Designing a minibinder against a virion structural protein

The site on this virion structural protein posed a mixed chemical problem. A strand offered backbone groups for hydrogen bonding, an adjoining loop carried an aromatic ring, and a nearby helix combined polar and nonpolar side chains. A binder had to cover the nonpolar surfaces while finding partners for the polar groups it buried.

Target sequence: MSNRAQCQYLRIFDSSTTYVRWQTYYVNQTITLDGASWSYMPFSASGITESGASGGKSVSLTVPATNSVVEAFNLALSYGRFCELKIYEFDSRLDNTAPQAGQTLIASYTAEVIDVSGTFTRLDVELGSSLSPVGAQVPPRKFTTYQIGSPLRI

Starting minibinder, 78 residues: PRYIKFDIDLDEARERIRIDYGPYSQELYELGMDVVEAYENGESREELRRMLREIYEIIKGKIDYRLIFYMMFSLANQ

A model of the two together, with the target as the first chain:
């Protein structure tokens, strides 16, 4: 049906806090879903259908490289944070200013941020399962602060 | 490695340092340009890290300067 649309919802979180909530459909709008506010972010995700079964394969994200986005993923790498990706499907002919009551959750994926690369315009994020305990640790750093995120060895 | 791995064009890096750091601090501009030059000249990782510490002390409370810092940090780990 050519009138079906999708909105993807991504959050970055740990056991105590959700740090960002982004959505891909409601351009330049902040919308409410499940009692939380979701800001517009034109990210894209791939590999979700290839993952079929949870835990088997990684999902990739592409996100604009802004100061706030780069900071969010730098911290996510440093602290071993997780992403939850949900995809809803709905009828594009209906009201497009807020999530529809009748929308259908068609995919849900939760995984750790395991790698981030990019250019000055784009970050490429790999979500997956860390096989190393180091991915869950925050090692001491030469700068002695968490604001840097990535370790510099001294 | 627990850092963002940037695919860096050095000419683009210089332009970004000029645009983002130059209007706000001549010191930041000069330090940023010095990092790129030191990297290009093959200076040690220890020297690059020393230079990055100076930059970090200036920007540590300021989110608006972080993209360029993380780019330069990526240079120091390649």
């Amino acid at each position: 049906m050519s009138n079906r649309a999708q909105c993807q919802y991504l959050r970055i979180f740990d056991s105590s806090t959700t740090y960002v909530r982004w959505q891909t459909y409601y351009v330049n709008q902040t919308i409410t879903l499940d009692g939380a506010s979701w800001s517009y972010m034109p990210f894209s995700a791939s590999g979700i259908t290839e993952s079929g079964a949870s835990g088997g394969k990684s999902v990739s994200l592409t996100v604009p490289a802004t100061n706030s986005v780069v900071e969010a993923f730098n911290l996510a790498l440093s602290y071993g944070r997780f992403c939850e990706l949900k995809i809803y499907e709905f009828d594009s002919r209906l009201d497009n200013t807020a999530p529809q009551a009748g929308q259908t959750l068609i995919a849900s994926y939760t995984a750790e941020v395991i790698d981030v690369s990019g250019t000055f315009t784009r970050l490429d994020v790999e979500l997956g399962s860390s096989l190393s305990p180091v991915g869950a640790q925050v090692p001491p750093r030469k700068f002695t602060t968490y604001q840097i995120g990535s370790p510099l060895r001294i | 490695p627990r850092y963002i791995k940037f695919d860096i064009d050095l000419d683009e890096a210089r332009e970004r340092i000029r645009i983002d750091y130059g209007p706000y601090s001549q010191e930041l501009y000069e330090l940023g340009m010095d990092v790129v030059e030191a990297y290009e000249n093959g200076e040690s990782r220890e020297e690059l890290r020393r230079m990055l510490r100076e930059i970090y002390e200036i920007i540590k409370g300021k989110i608006d300067y972080r993209l360029i810092f993380y780019m330069m940090f990526s240079l120091a780990n390649q």

The structures came from computation, and every gain, loss or unchanged result was likewise an estimate rather than a measurement.

At the start, binder K5 and D7 paired through their backbones with the target strand at V116 and G118. The binder's first and fourth helices met target F120, and the fourth also lay against the target helix. Each mutant was built on the best design so far, called the baseline, and compared with it. All mutations were in the binder.

1. The R2->H + Y56->R + Y65->K mutant's predicted grip on the target was far looser than before. Binder R2 had rested against target L77, while binder Y65 only grazed target N67 and binder Y56 made no lasting contact. The mutant could not be placed reliably on the target, and no single mutation could be blamed.

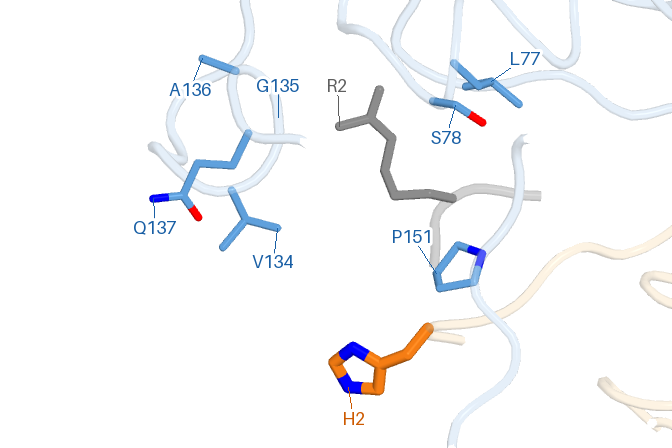
R2->H overlaid on the earlier pose, with the old side chain gray, the new one orange and target residues, including L77 and S78, blue. Here and below, any dashes link polar atoms that lie close in one sampled model; the text counts only contacts that most of the models share.

2. Checked in silico, Y3->F + R53->E + F73->Q looked like a severe downgrade. Binder F73, in the fourth helix, had leaned on target L152, binder Y3 had brushed target L77 and V116, and binder R53 had no steady partner on the target. No dependable pose emerged. Losing the nonpolar ring at 73 may have contributed, but that change was not isolated.

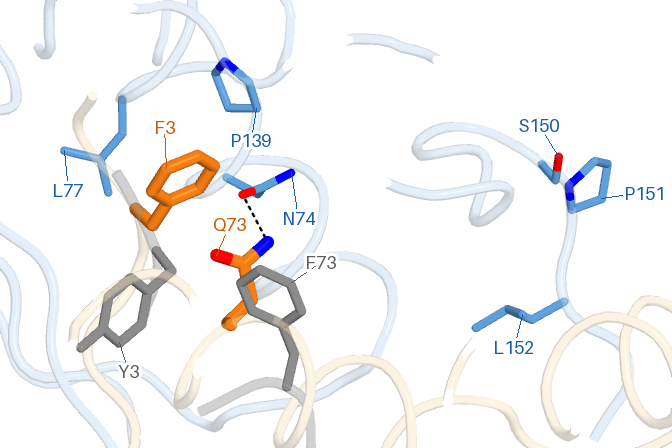
Y3->F and F73->Q with target N74, L77, P151 and L152.

3. Predicted affinity following N77->L decreased sharply from the baseline. Neither side chain at this position in the binder's fourth helix held a steady target contact, yet the pose shifted and binder I68 lost its contact with target F120. The effect was presumably indirect, since local contacts did not explain it.

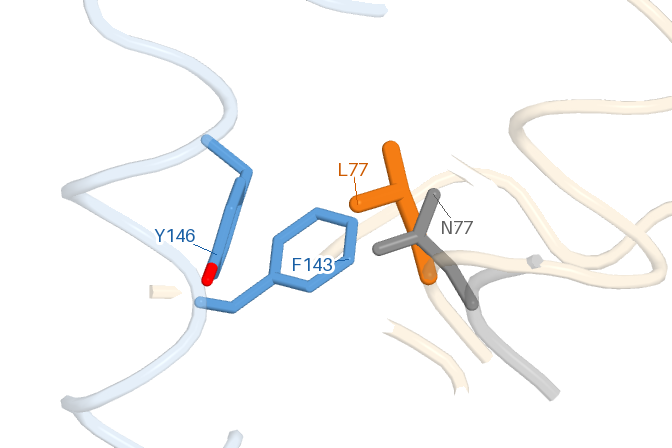
N77->L with target F143 and Y146, the old binder overlaid on the new pose.

4. In a word, the prediction for K5->I + F6->V + R16->N was worse, and by a wide margin. Binder K5 had formed a salt bridge with target D115, binder F6 had nestled against target V70, G118, T119 and L123, and binder R16 had touched target F120. The mutant had no reliable placement, plausibly because it gave up a charge pair and nonpolar bulk together.

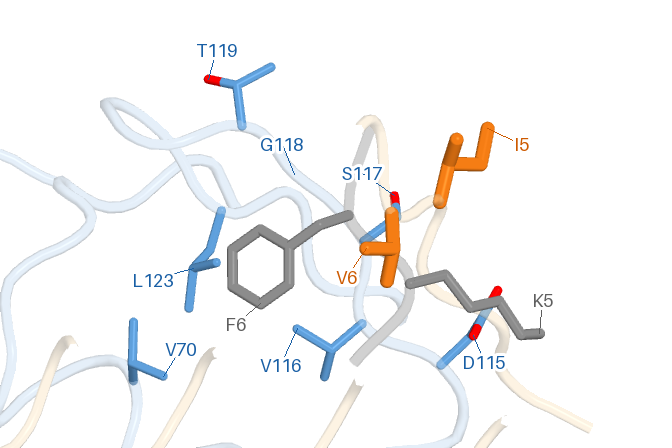
K5->I and F6->V overlaid on the earlier pose, with target V70, D115, G118 and L123.

5. The F6->Y + I63->A + Y70->F mutant lost much of its predicted affinity, and its position on the target became uncertain. Binder Y70 had hydrogen-bonded to target E71 and N74, which a phenylalanine side chain cannot do. The other mutations added a hydroxyl to the ring facing target V70 and L123 and shortened a side chain lying against target E71. Any of these could have been costly.

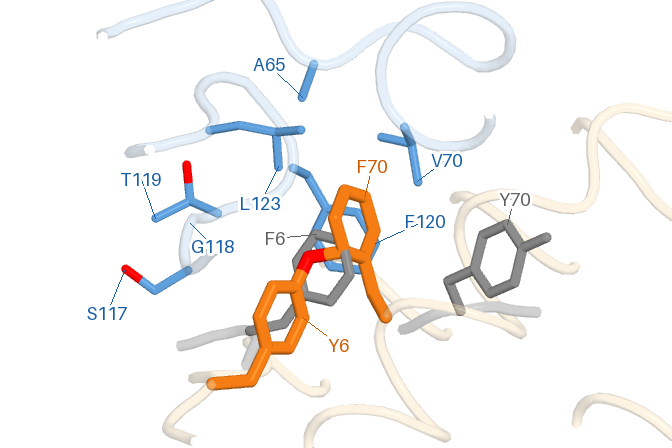
F6->Y and Y70->F overlaid on the earlier pose, with target V70, G118, F120 and L123.

6. The binder with I4->L + A13->F + F73->E roughly matched the baseline in predicted affinity. Binder L4 kept target N74 and V116 but lost V70 and S117. Binder F13 pressed on target F120, which alanine had only grazed, while binder E73 gave up target L152 and merely skimmed N74. Gains and losses may have cancelled, and the starting design remained the baseline.

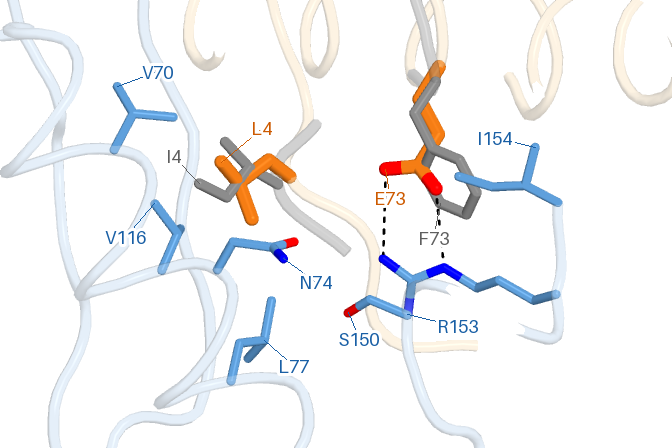
I4->L and F73->E with target V70, N74, L77 and V116.

7. The M71->V mutant's modelled grip was tighter than before. Both side chains reached from the binder's fourth helix to target F120, and binder R2 gained a salt bridge with target E112. The shorter, less flexible valine may have met the ring at a lower cost in side-chain freedom, or let the binder settle differently. This mutant became the baseline.

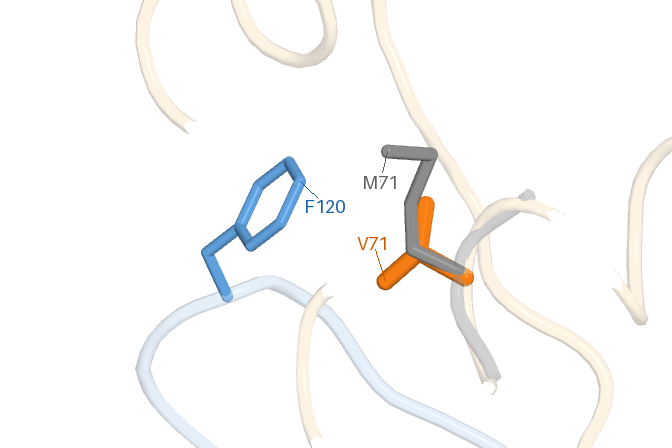
M71->V beside target F120.

8. Tested computationally, K5->W appeared to be a major downgrade. Lysine had joined the binder's strand to target V116 and G118 through backbone hydrogen bonds, and to target D115 through its charge. With tryptophan, no trustworthy pose was found. A bulky, neutral ring could not supply the salt bridge and may also have disturbed the strand pairing.

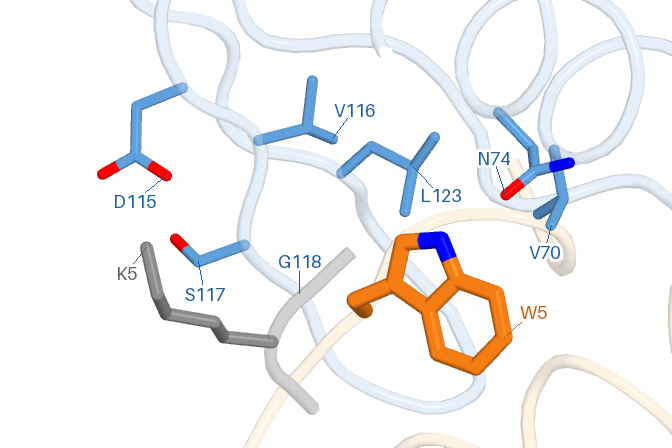
K5->W overlaid on the earlier pose, with target D115, V116, S117 and G118.

9. Computed affinity following E37->D was maintained at about the baseline level. This position in the binder's second helix had no persistent target contact with either acid. Binder L67 stopped packing against target N67, at no evident cost. The mutation was not carried forward.

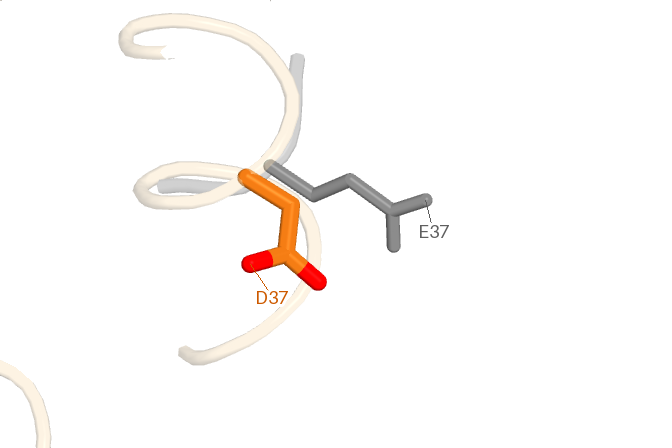
E37->D, with no target residue near enough to be drawn.

10. The computed verdict on I4->H was, in short, much worse. Just ahead of the binder's strand, isoleucine had fitted between V70 and N74 of the target helix and V116 and S117 of the target strand. The mutant could not be positioned with confidence, suggesting that a flat, polar ring suited this space less well than an aliphatic chain.

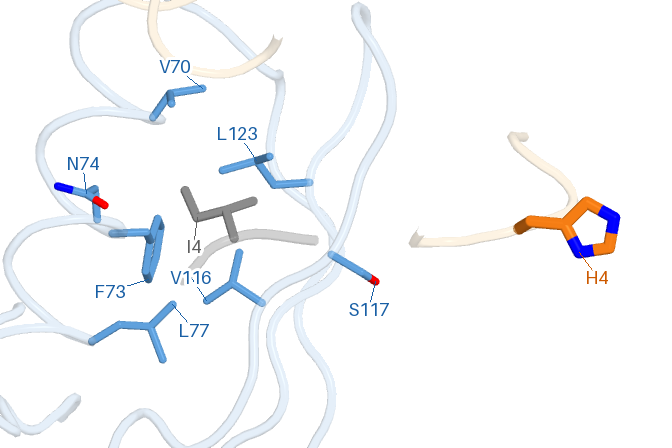
I4->H overlaid on the earlier pose, with target V70, N74, V116 and S117.

11. The Y65->F mutant kept about the same predicted affinity. With or without its hydroxyl, this binder loop residue only brushed target N67, so the hydroxyl probably contributed little. Binder R2 lost a hydrogen bond to the backbone of target L77, and binder L67 lost contact with target V70, without a clear penalty. The baseline stood.

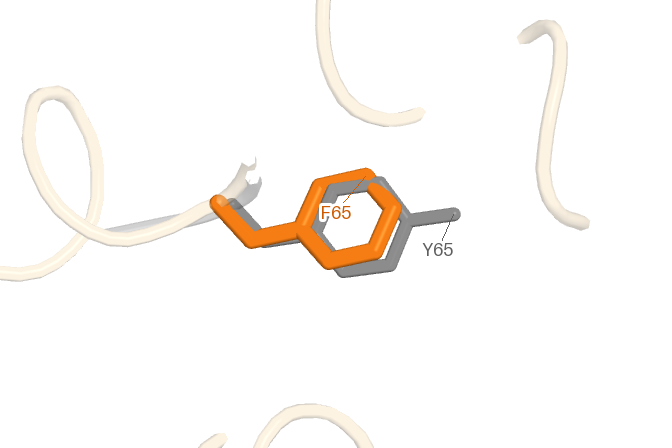
Y65->F, the old binder overlaid on the new pose, with no target residue close enough to show.

12. Checked in silico, R66->M looked like a wash. Arginine, in the binder's fourth helix, had made a salt bridge with target E71 and a backbone hydrogen bond to target N67, whereas methionine scarcely reached either. Binder I8 gained contact with target T119. Either that compensated or the salt bridge was worth little, as is common near solvent. Arginine was retained.

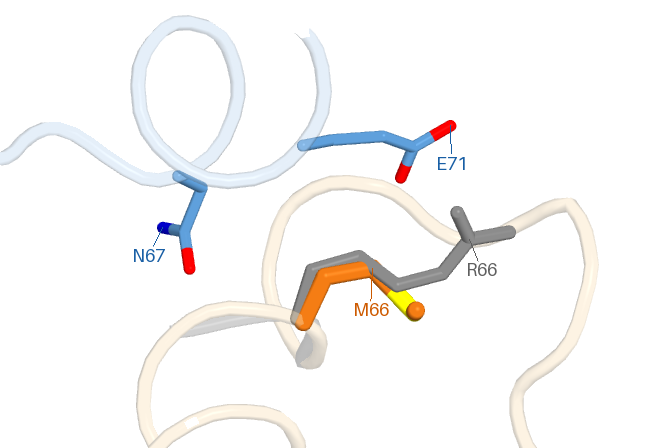
R66->M with target N67 and E71, the old binder overlaid on the new pose.

13. Predicted affinity following A13->L increased over the baseline. Alanine in the binder's first helix already touched target F120 in this background, and leucine probably covered more of the ring. The gain came although binder L67 lost packing with target N67 and V70, and binder I68 with target F120. The new baseline carried A13->L + M71->V.

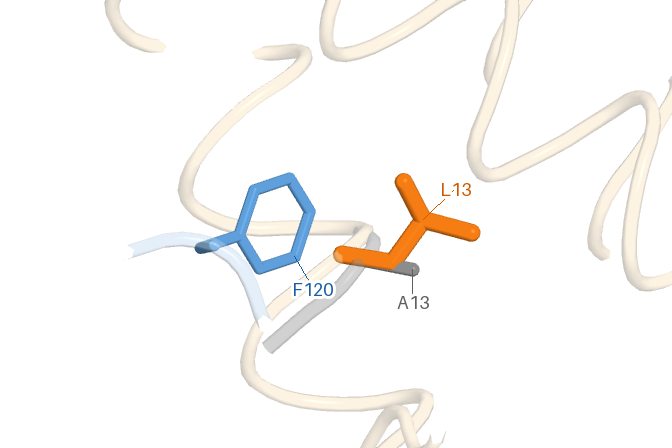
A13->L beside target F120.

14. Summed up briefly, L67->Y was predicted to be far worse. Leucine in the binder's fourth helix had rested on target F120. Tyrosine kept that contact, added packing with target A65, N67 and V70, and hydrogen-bonded to the backbone of target T119 and F120. However, binder R2 lost its hydrogen bonds to the backbone of target L77 and V113, and binder I63 left target S68. Accommodating the larger ring may have strained the rest of the interface.

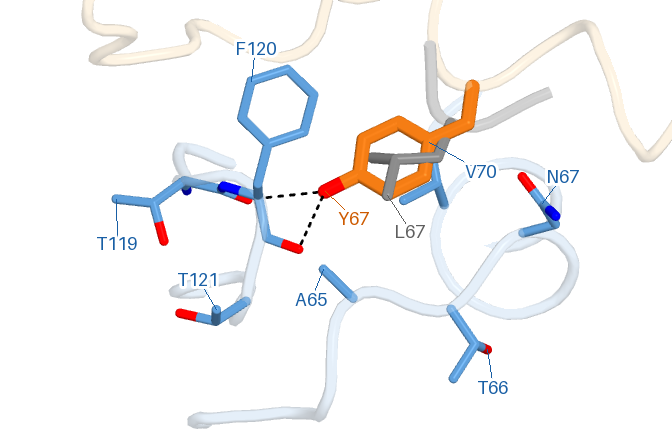
L67->Y with target A65, N67, V70, T119 and F120.

15. The L13->I + R16->N + R66->S mutant lost a great deal of computed affinity. Binder I13 and N16 still met target F120, while binder S66 touched target N67 and replaced the salt bridge to target E71 with a hydrogen bond. The contacts did not explain so large a loss, although the reshaped side chains may have enclosed target F120 less snugly.

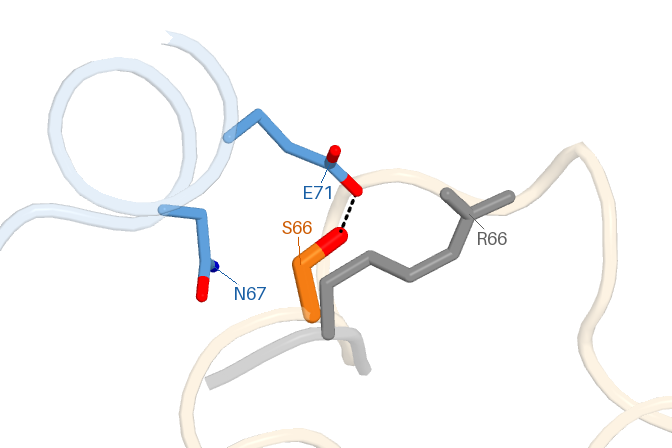
R66->S with target N67 and E71, the old binder overlaid on the new pose.

16. The binder with I8->V + Y21->F + D64->Q was predicted to outbind the baseline. Binder V8 still lay against target T119 and F120, binder Q64 kept the backbone hydrogen bond to target N67, and binder position 21 still had no steady target contact. Elsewhere, binder K5 gained packing with target S117 and binder R66 with target N67 and E71, while binder I4 and I63 lost some. A subtle reseating may have helped, but no one mutation could be credited. All were carried forward.

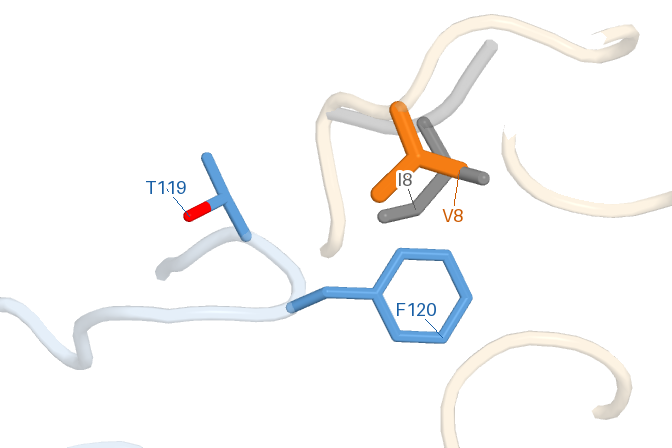
I8->V with target T119 and F120.

17. The K5->Y + Y70->H + V71->I mutant's predicted hold was looser than before. Binder Y5 preserved the strand pairing but lacked the salt bridge to target D115. Binder H70 stayed against target V70 and N74 but lost the hydrogen bonds to target E71 and N74, and binder I71 still touched target F120. The missing polar interactions were a likely cause, though their shares could not be separated.

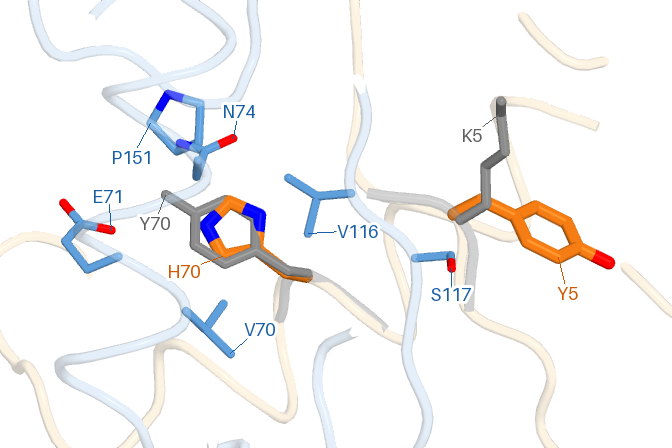
K5->Y and Y70->H with target V70, E71, N74, V116 and S117, the old binder overlaid on the new pose.

18. Evaluated computationally, R16->W + I68->W + Y70->N looked like a steep downgrade. Binder R16 and I68 had both bordered target F120, and binder Y70 had engaged target V70, E71 and N74. No reliable pose remained. The tryptophans may have crowded target F120, while asparagine lacked tyrosine's reach and ring surface.

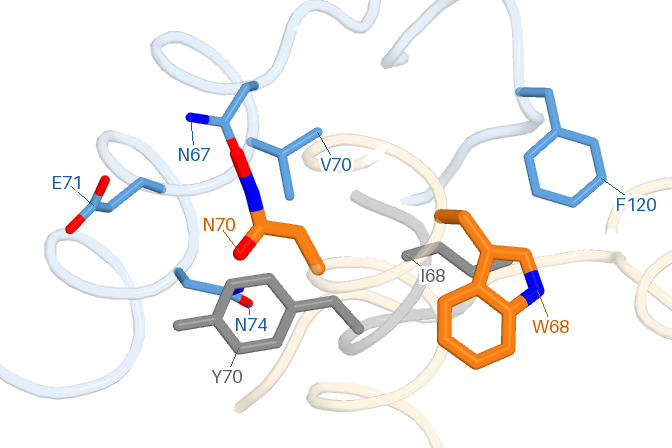
I68->W and Y70->N with target V70, E71, N74 and F120.

The best design overall was mutant 16, which carried I8->V + A13->L + Y21->F + D64->Q + M71->V and was predicted to bind far better than the starting design.

Final sequence: PRYIKFDVDLDELRERIRIDFGPYSQELYELGMDVVEAYENGESREELRRMLREIYEIIKGKIQYRLIFYVMFSLANQ

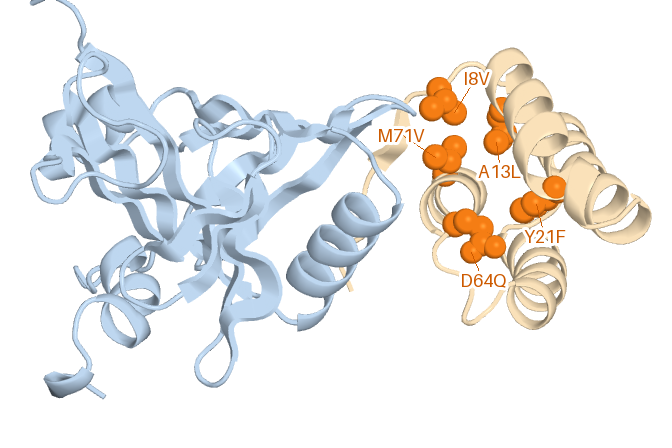
The final complex, with the target pale blue, the binder pale orange and side chains that differ from the start as orange spheres.

The predictions favored a binder that paired with the target strand through the backbones of positions 5 and 7, with lysine at 5 to meet target D115. An aliphatic residue at binder position 4 spanned the target's strand and helix, and binder R2 reached target L77, E112 and V113. Phenylalanine at binder position 6 and a hydrogen-bonding tyrosine at 70 also appeared to be preferred, although they were changed only in combination.

Around target F120, the predictions favored aliphatic side chains of moderate size. Leucine at binder position 13 and valine at 71 were the individually supported gains, one larger and one smaller than the residue it replaced. Binder V8, E12, R16, L67 and I68 completed that cluster.

The predictions disfavored histidine at binder position 4, tryptophan at 5, tyrosine at 67 and leucine at 77, along with every combination that replaced binder F6, R16 or Y70. Conservative changes at binder positions 37 and 65, and methionine at 66, made little difference. Added contacts did not guarantee a predicted gain, and side chains seemed to do best when they fitted without disturbing the rest of the interface.